# Side-chain swaps in a minibinder against bacterial inorganic pyrophosphatase

The surface that this minibinder covered on bacterial inorganic pyrophosphatase centred on a loop of mostly small residues with an exposed backbone. Around it lay a second loop, the end of the C-terminal helix and a patch of acidic side chains.

Target sequence: MNLEKIGHGESPDKVHALIEIPYGSNIKYELDKESGAIWVDRVMYSAMFYPANYGFVPNTLAADGDPADIMVLCDYPVVPGSVIKCRLIGVLVMEDESGMDEKLLAVPVSKVDPTYDHITTIEDLPKHTLDKIKNFFETYKILEPNKWVKVKEYKGKEEAEKILEEAIQNYK

Starting binder, 82 residues: NSPGERRRLNRRLAALLRILHALIALVQALKRAIKRTQHAYWFDGDPALKRRIDRLERILARVIKPFRATLRQIKETREALQ

Computed backbone of the complex, before any changes:
């Protein structure tokens, strides 16, 4: 897996999301950059399941020292290690034991999956979908010692774009 | 900005980027050490390994603050150059 060749794509309309954790998974998969393999980090302590395909944007640097996190809404799980082209629609802002954290929110580009073509911002999503994602992040670490999350708010596409562009520039 | 101001801002940006790269290396080394120690603790259950994890996490938390401050200063410097 060559992250430098994959790259971040083209913000905001053809962002590359490398998926680590499929929609519906109770298993935390992680890319090990040294080996290039997807490893099972652990089975989650809680009986909860990821509410979206979850991963990162290659060649970015976020405020926690890792690449920018991204969720891609799709009705189907994406195989770990797959890269999906997507477009930003918003961001979920939260805080955890390591400080402030942002999860970009995206949908697949139309060529990959036209199902979400009518969604341009988070406000176009059903409220219950947004509530489920928020609830997941509020609770998924509750059984893990010394870990906590306080979910703050969703922000729109313009803020998500600024966050991603900053992360791209910080990677160099 | 004037040419003199742009030169000063570019020198500041270069210095901040050098600091950032050093902090990235430190953050990533701490994260790797934590992960390896967590894996050893999972197999062994040794309380000394748990204490080492806790110490490394405290050190990482202390390093994250200047790391974020450096990112903020880079952002401000880039905005001033535009």
């Amino acid at each position: 897996m060559n992250l430098e060749k994959i790259g971040h794509g083209e913000s905001p309309d053809k962002v590359h999301a490398l998926i680590e954790i499929p929609y519906g998974s109770n298993i935390k998969y992680e890319l090990d950059k040294e080996s290039g393999a997807i490893w099972v980090d652990r089975v989650m302590y809680s009986a909860m399941f990821y509410p979206a395909n979850y991963g990162f944007v290659p060649n970015t640097l976020a405020a926690d020292g890792d690449p920018a996190d991204i969720m891609v809404l799709c009705d189907y799980p994406v195989v770990p290690g797959s890269v999906i082209k997507c477009r930003l629609i918003g961001v979920l802002v939260m805080e955890d034991e390591s400080g402030m954290d942002e999860k970009l929110l995206a949908v697949p580009v139309s060529k990959v999956d036209p199902t979400y073509d009518h969604i341009t911002t988070i406000e176009d999503l059903p409220k219950h979908t947004l509530d489920k994602i928020k609830n997941f992040f509020e609770t998924y670490k509750i059984l893990e010692p010394n870990k906590w999350v306080k979910v703050k708010e969703y922000k729109g596409k313009e803020e998500a774009e600024k966050i991603l562009e900053e992360a791209i520039q910080n990677y160099k | 900005n004037s040419p003199g101001e742009r030169r000063r801002l570019n020198r500041r940006l270069a210095a901040l980027l050098r600091i950032l790269h050093a902090l990235i290396a430190l953050v990533q080394a701490l994260k790797r050490a934590i992960k390896r120690t967590q894996h050893a603790y999972w197999f062994d259950g040794d309380p000394a390994l748990k204490r080492r994890i806790d110490r490394l996490e405290r050190i990482l938390a202390r390093v994250i603050k200047p790391f974020r401050a450096t990112l903020r200063q880079i952002k401000e410097t880039r905005e001033a150059l535009q």

The binder met this surface with two helices. From helix 1, Ile24, Gln28 and Lys31 reached the target's central loop, Leu61 to Asp66, while Arg32 and Lys35 paired with the acidic patch at Glu30, Glu34 and Asp41. From helix 2, Ile64, Phe67, Arg68 and Leu71 lined the same loop, and Lys75 and Arg78 met the target's C-terminal helix.

All structures and binding effects described here were computed with a model, not measured. Each variant was built on and compared with the best design so far, called the template, which at first was the starting binder.

## 1. R78T

Predicted affinity was lower with R78T. Arg78, near the end of binder helix 2, had hydrogen-bonded to target Asn170 and the backbone of Gln169. Threonine made no lasting contact, probably because it was too short to span the gap, and the swap was dropped.

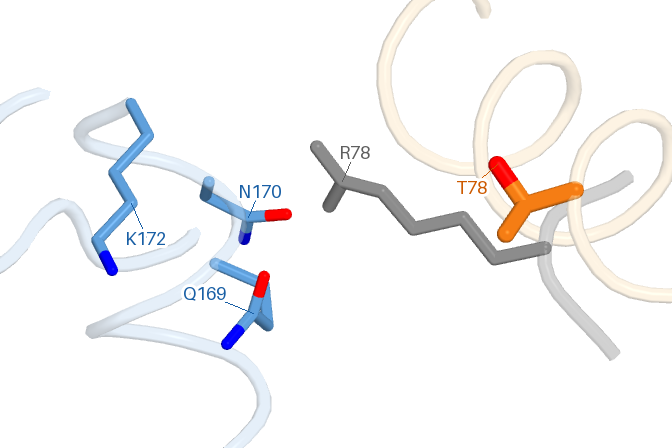
The R78T swap, with the old side chain in gray, the new one in orange, and target Gln169, Asn170 and Lys172 in blue. In every panel, a dashed line is a polar contact in that particular model; only those that persist from model to model count as bonds in the text.

## 2. H21Q + I64E

The pair H21Q + I64E was strongly disfavored by the calculation. In the template, His21 grazed target Lys172 and Ile64 rested against target Asp64. The variant could not be placed reliably on the target. A glutamate next to Asp64 may have brought charge repulsion, but neither swap was tested alone.

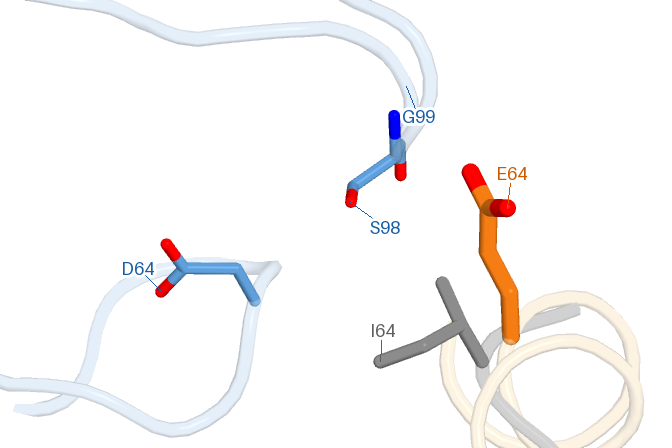
The I64E swap beside target Asp64, Ser98 and Gly99.

## 3. R78V

R78V was expected to reduce affinity. Valine had no side-chain donor to replace the arginine's hydrogen bonds to target Gln169 and Asn170. Their loss was a likely cause, although the modelled complex was too uncertain to show the new contacts.

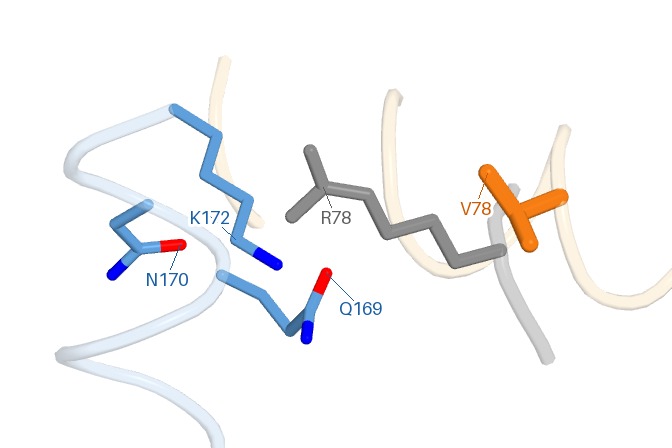
The R78V swap with target Gln169, Asn170 and Lys172.

## 4. Q38R + Q73R

Together, Q38R + Q73R were predicted to be neutral. Neither binder position, 38 in helix 1 or 73 in helix 2, engaged the target consistently as glutamine or as arginine. Extra positive charge apparently offered little without a partner, even against an acidic surface, and the template stayed as it was.

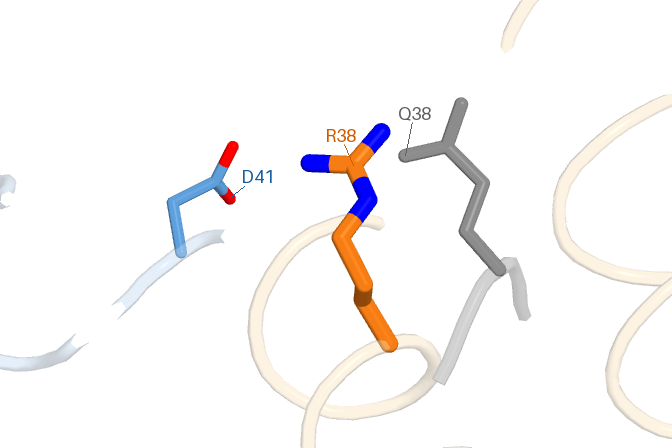
The Q38R swap and target Asp41.

## 5. R68G

With R68G, the modelled interface deteriorated sharply. Binder Arg68 had bridged the target's loops, hydrogen-bonding to the backbone of Ala63, Ser98 and Met100 while lying against Ala63 and Gly99. No dependable binding geometry emerged for the variant. Glycine removed the whole bridge, and its flexibility may also have loosened helix 2.

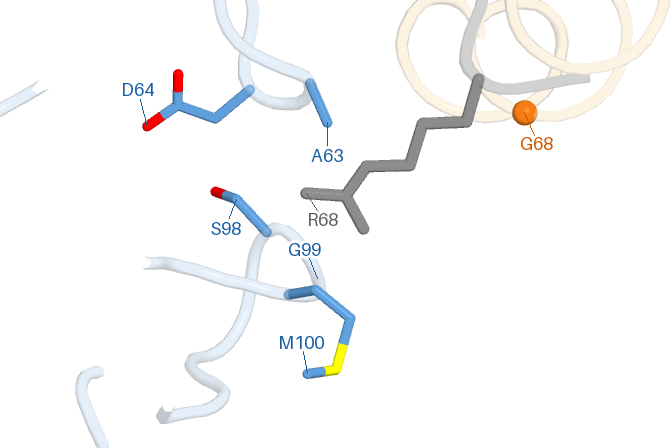
The R68G swap among target Ala63, Asp64, Ser98, Gly99 and Met100.

## 6. R78L

R78L was predicted to be strongly deleterious, and the binder's placement became uncertain. Leucine suits a helix better than threonine or valine, so poor helix formation was unlikely to explain all three results at position 78. What they shared was the loss of a long polar side chain able to reach target Gln169 and Asn170.

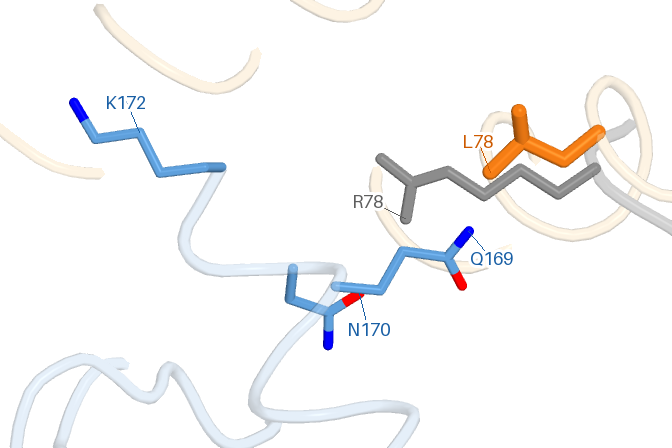
The R78L swap near target Gln169, Asn170 and Lys172.

## 7. R68W

Predicted affinity was much lower for R68W, which yielded no trustworthy complex. Tryptophan supplied bulk, but its rigid ring probably could not reproduce the arginine's bonds to the backbone of target Ala63, Ser98 and Met100. Taken with the glycine result, this suggested that the site called for hydrogen-bond donors on a flexible arm.

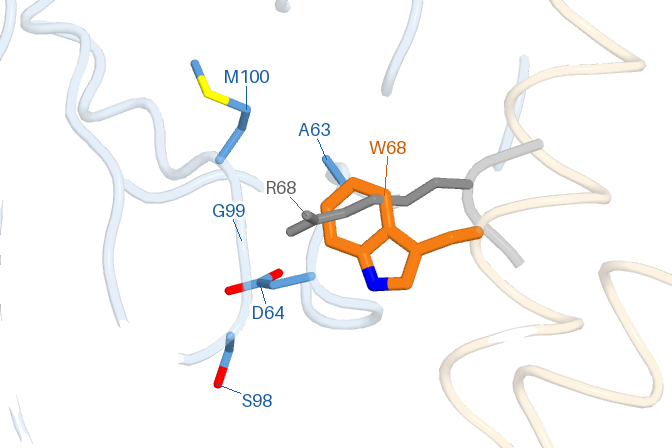
The R68W swap with target Ala63, Asp64 and Ser98 to Met100.

## 8. K31I + K50D

The calculation heavily disfavored K31I + K50D. Binder Lys31 had lain against target Asp66, formed a salt bridge with it and hydrogen-bonded to the backbone of Asp64, whereas Lys50 only brushed target Asn146. The variant had no well-defined position on the target. Losing the polar contacts of Lys31 was a plausible cause, but the charge reversal at position 50 could also have contributed.

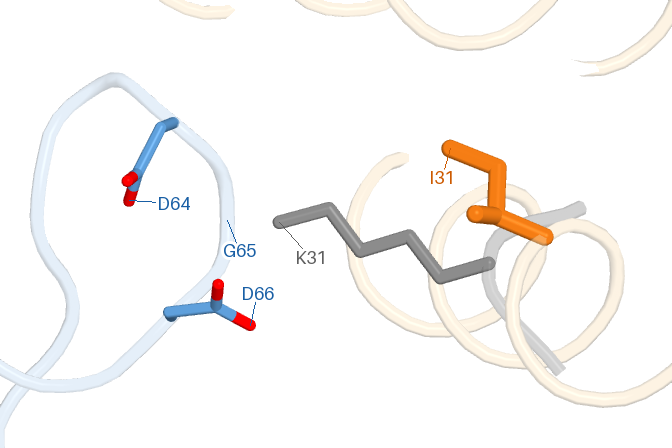
The K31I swap, with the variant overlaid on the template's pose, beside target Asp64, Gly65 and Asp66.

## 9. L71Y

With L71Y, the modelled interface improved greatly. Leu71, in binder helix 2, had touched target Ala63 and Asn170. Tyrosine kept those contacts, extended the packing to Leu61 and Ala62, and hydrogen-bonded to Asn170 and the Leu61 backbone. Its ring seemed to fill the space between the central loop and the C-terminal helix, with the hydroxyl finding polar partners there.

Helix 1 adjusted too. Binder Leu20 settled against target Leu61 and Asn170, and His21 bonded to the Asn170 backbone. In exchange, binder Lys31 lost its bond to the target's Asp64 backbone and its packing against Asp66, and Arg32 lost its salt bridge to target Glu34. This variant became the template.

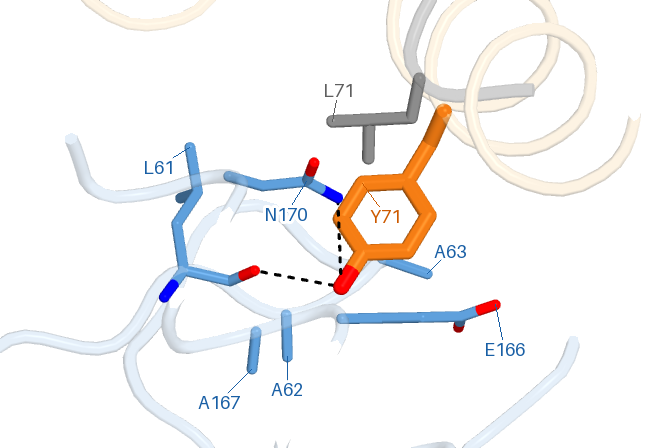
The L71Y swap among target Leu61, Ala62, Ala63, Glu166, Ala167 and Asn170.

## 10. K75R

K75R left predicted affinity essentially unchanged. Lys75 in binder helix 2 had leaned on target Glu166. Arginine did the same and added salt bridges to Glu102 and Glu166, while binder Leu17 came into contact with target Asn170. These additions brought no evident gain, perhaps because exposed charges were already well served by water, and the swap was not adopted here.

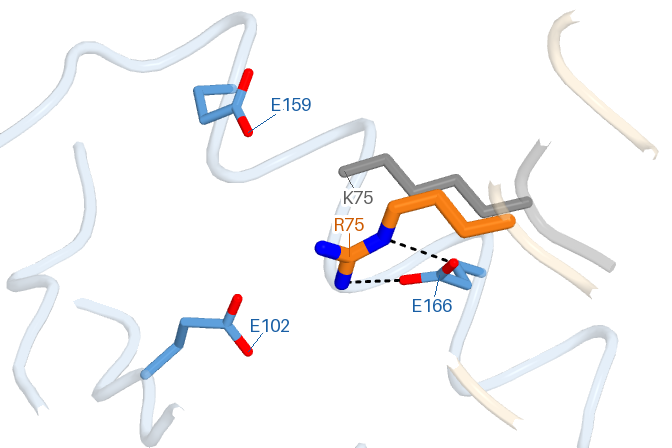
The K75R swap with target Glu102, Glu159 and Glu166.

## 11. Q28R + K75R

The combination Q28R + K75R was expected to enhance affinity. In binder helix 1, Gln28 had hydrogen-bonded to the backbone of target Gly65, whereas the longer Arg28 bonded to the backbone of Lys172 at the target's C-terminus. Binder Arg75 lay against target Glu166 and formed a salt bridge with it.

Because K75R alone had been neutral on the same template, the gain appeared to require Q28R, either by itself or in concert with Arg75. Both swaps joined L71Y in the template.

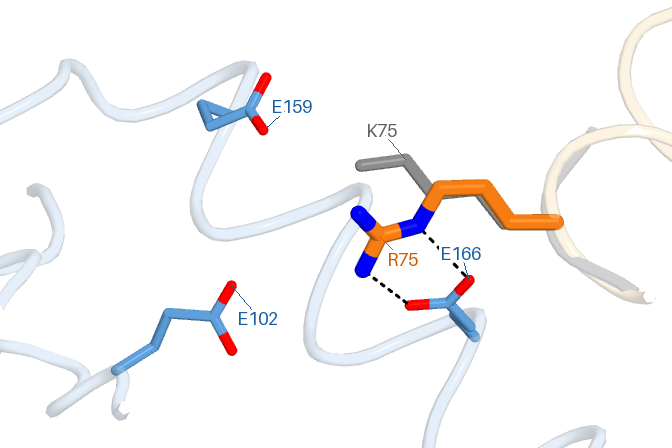
The K75R swap of the Q28R + K75R variant, near target Glu102, Glu159 and Glu166.

## 12. L17K + F67M

L17K + F67M was predicted to be highly deleterious. At binder position 17, packing against target Asn170 gave way to a hydrogen bond with the Gln169 backbone. Binder Phe67 had covered target Leu61, Ala63 and Gly65, but methionine touched Asp64 and Gly65 instead. Each swap gave up packing that may have mattered, so the loss could not be assigned to either one.

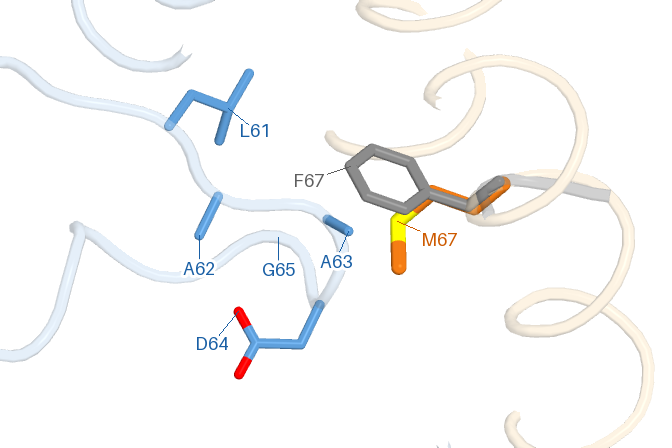
The F67M swap against the target loop from Leu61 to Gly65.

## 13. H21R + Y71F

For H21R + Y71F, predicted affinity was far lower. Binder Phe71 retained much of the tyrosine's packing, but lost contact with target Leu61 and the hydrogen bond to Asn170. Binder Arg21 stayed against target Lys172 and bonded to its backbone, in place of the histidine's bond to the Asn170 backbone.

Elsewhere, binder Lys31 regained its bond to the target's Asp64 backbone, Arg36 paired with target Glu34, and Lys35 switched from target Asp32 to Glu30. None of this compensated. The result fitted an important role for the tyrosine hydroxyl, though the accompanying swap left that unproven.

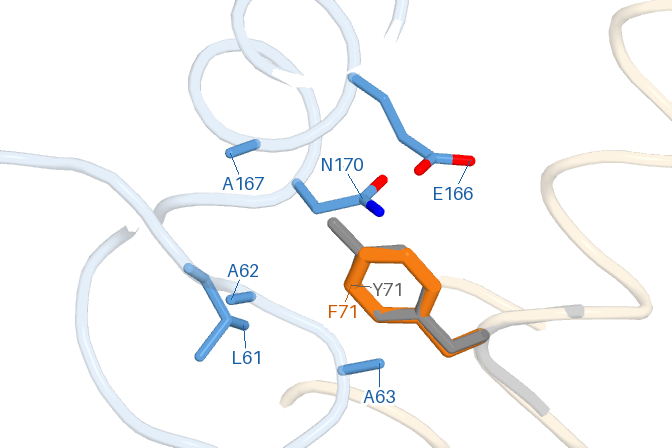
The Y71F swap with target Leu61 to Ala63, Glu166, Ala167 and Asn170.

## 14. F67Y

F67Y was disfavored by the calculation. Tyrosine preserved the phenylalanine's contacts with target Leu61, Ala63 and Gly65 and added a hydrogen bond to the Ala62 backbone, so the contacts did not explain the decline. Possibly, burying the hydroxyl cost more than the new bond returned. The template kept Phe67.

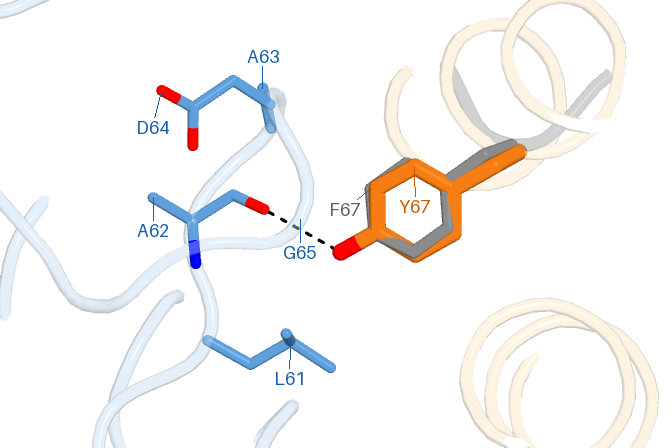
The F67Y swap beside target Leu61, Ala62, Ala63, Asp64 and Gly65.

## 15. R75V

The calculation was indifferent to R75V. Valine still touched target Glu166 but could not form the salt bridge. Binder Arg78 took up that pairing, which may have offset the loss, while Tyr71 no longer rested on Glu166. Position 75 thus appeared tolerant, and Arg75 remained in the template.

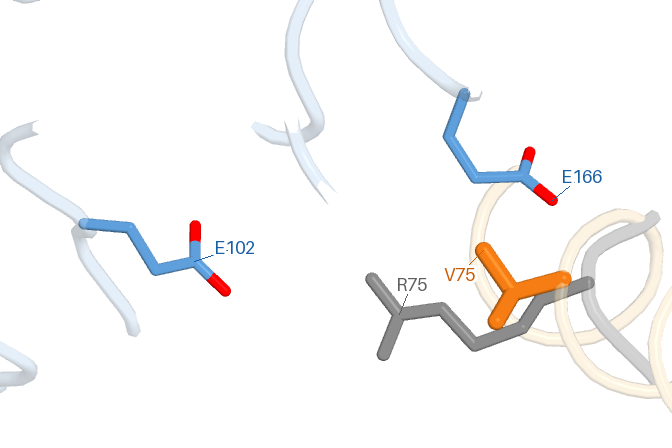
The R75V swap with target Glu102 and Glu166.

## 16. L20M

L20M was expected to reduce affinity. At this position in binder helix 1, leucine and methionine both sat against target Leu61 and Asn170, so the contacts offered no explanation. The more flexible methionine may have been costlier to hold in place, and Leu20 was retained.

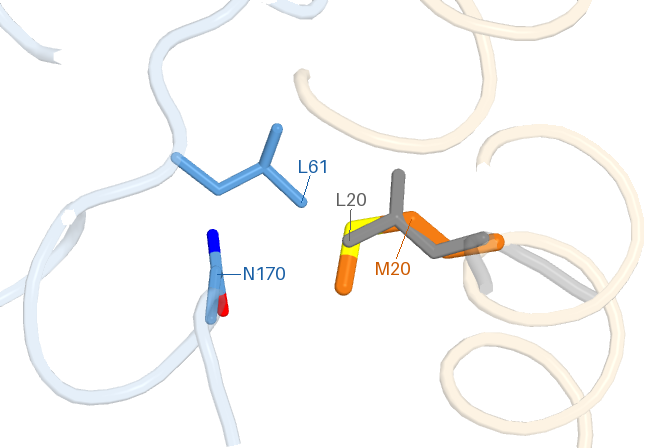
The L20M swap next to target Leu61 and Asn170.

## 17. R78V

Made on the current template, R78V gave much lower predicted affinity. Binder Arg78 had been hydrogen-bonding to target Gln169 and Asn170 and lying along Gln169, whereas valine held no persistent contact. The swaps adopted since variant 3 had apparently not made this arginine dispensable.

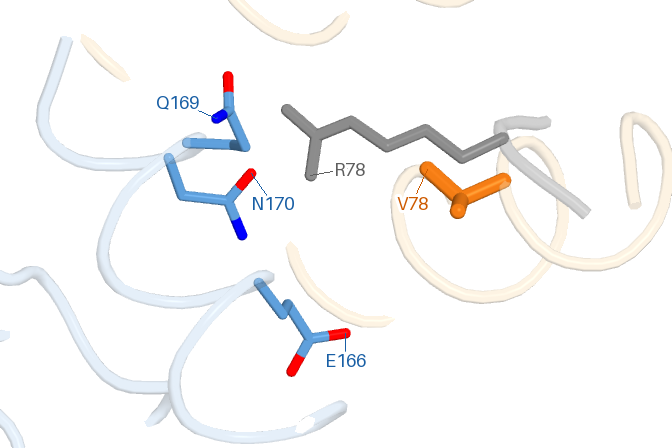
The R78V swap with target Glu166, Gln169 and Asn170.

## 18. W42Q

W42Q was predicted to be beneficial. Trp42, toward the end of binder helix 1, had no stable partner on the target, and glutamine only skimmed target Asp41. The clearer changes were nearby, where binder Lys35 traded target Asp32 for Glu30 and binder Arg36 gained a salt bridge to target Glu34.

Removing the bulky ring may have let this end of the helix sit better on the acidic patch. The same salt bridges had appeared in the disfavored variant 13, however, so they were no guarantee of a gain. W42Q was carried into the template.

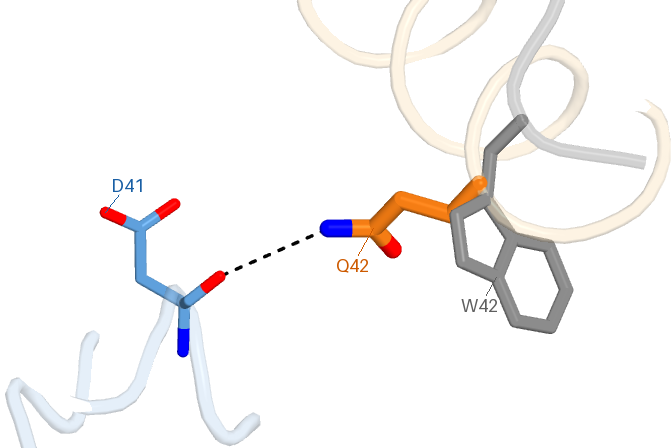
The W42Q swap and target Asp41.

## The final design and what the target wanted

The best design overall carried Q28R + W42Q + L71Y + K75R. Its predicted affinity was far higher than that of the starting binder, and its interface was modelled with confidence.

Final sequence: NSPGERRRLNRRLAALLRILHALIALVRALKRAIKRTQHAYQFDGDPALKRRIDRLERILARVIKPFRATYRQIRETREALQ

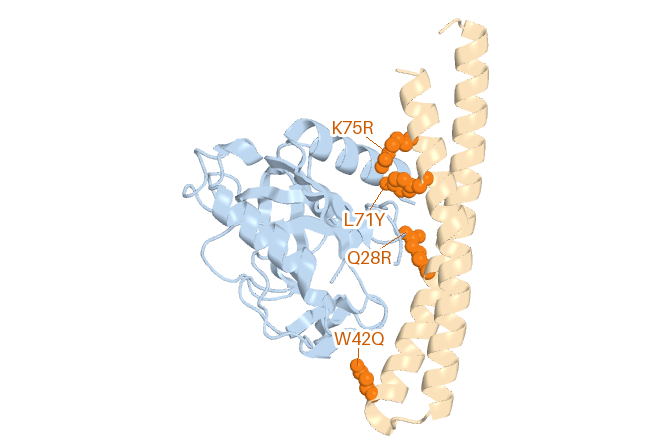
The whole final complex, with the target in pale blue, the binder in pale orange, and the side chains that differ from the start as orange spheres.

The predictions favored a binder that covered the target's central loop with aromatic rings and offered hydrogen bonds to exposed backbone. Helix 2 carried much of this. Tyrosine was preferred at binder position 71, where it packed between the loop and the C-terminal helix and bonded to the backbone of target Leu61. At position 67, phenylalanine was preferred to tyrosine, so a hydroxyl's value depended on its site. Arginine outperformed every replacement tried at position 68, where it reached the backbone of target Ser98 and Met100, and at position 78, where it reached target Gln169 and Asn170.

On helix 1, the calculation favored leucine over methionine at position 20 and glutamine over tryptophan at 42. It also favored Arg28 alongside Arg75, although Arg28 kept no steady contact in the final model. In that model, binder Ile24 lay on the central loop, His21 met target Asn170 and Lys172, and His39 rested on target Trp39, while binder Lys31, Lys35 and Arg36 paired with the target's acidic side chains. None of these residues was tested by a single swap.

The predictions argued against short or hydrophobic replacements for Arg68 and Arg78. More tentatively, since the evidence came from paired swaps, they argued against placing an acid beside target Asp64 or removing the charge of binder Lys31. They were indifferent to the swaps made alone at binder position 75, and to added positive charge that found no partner on the target.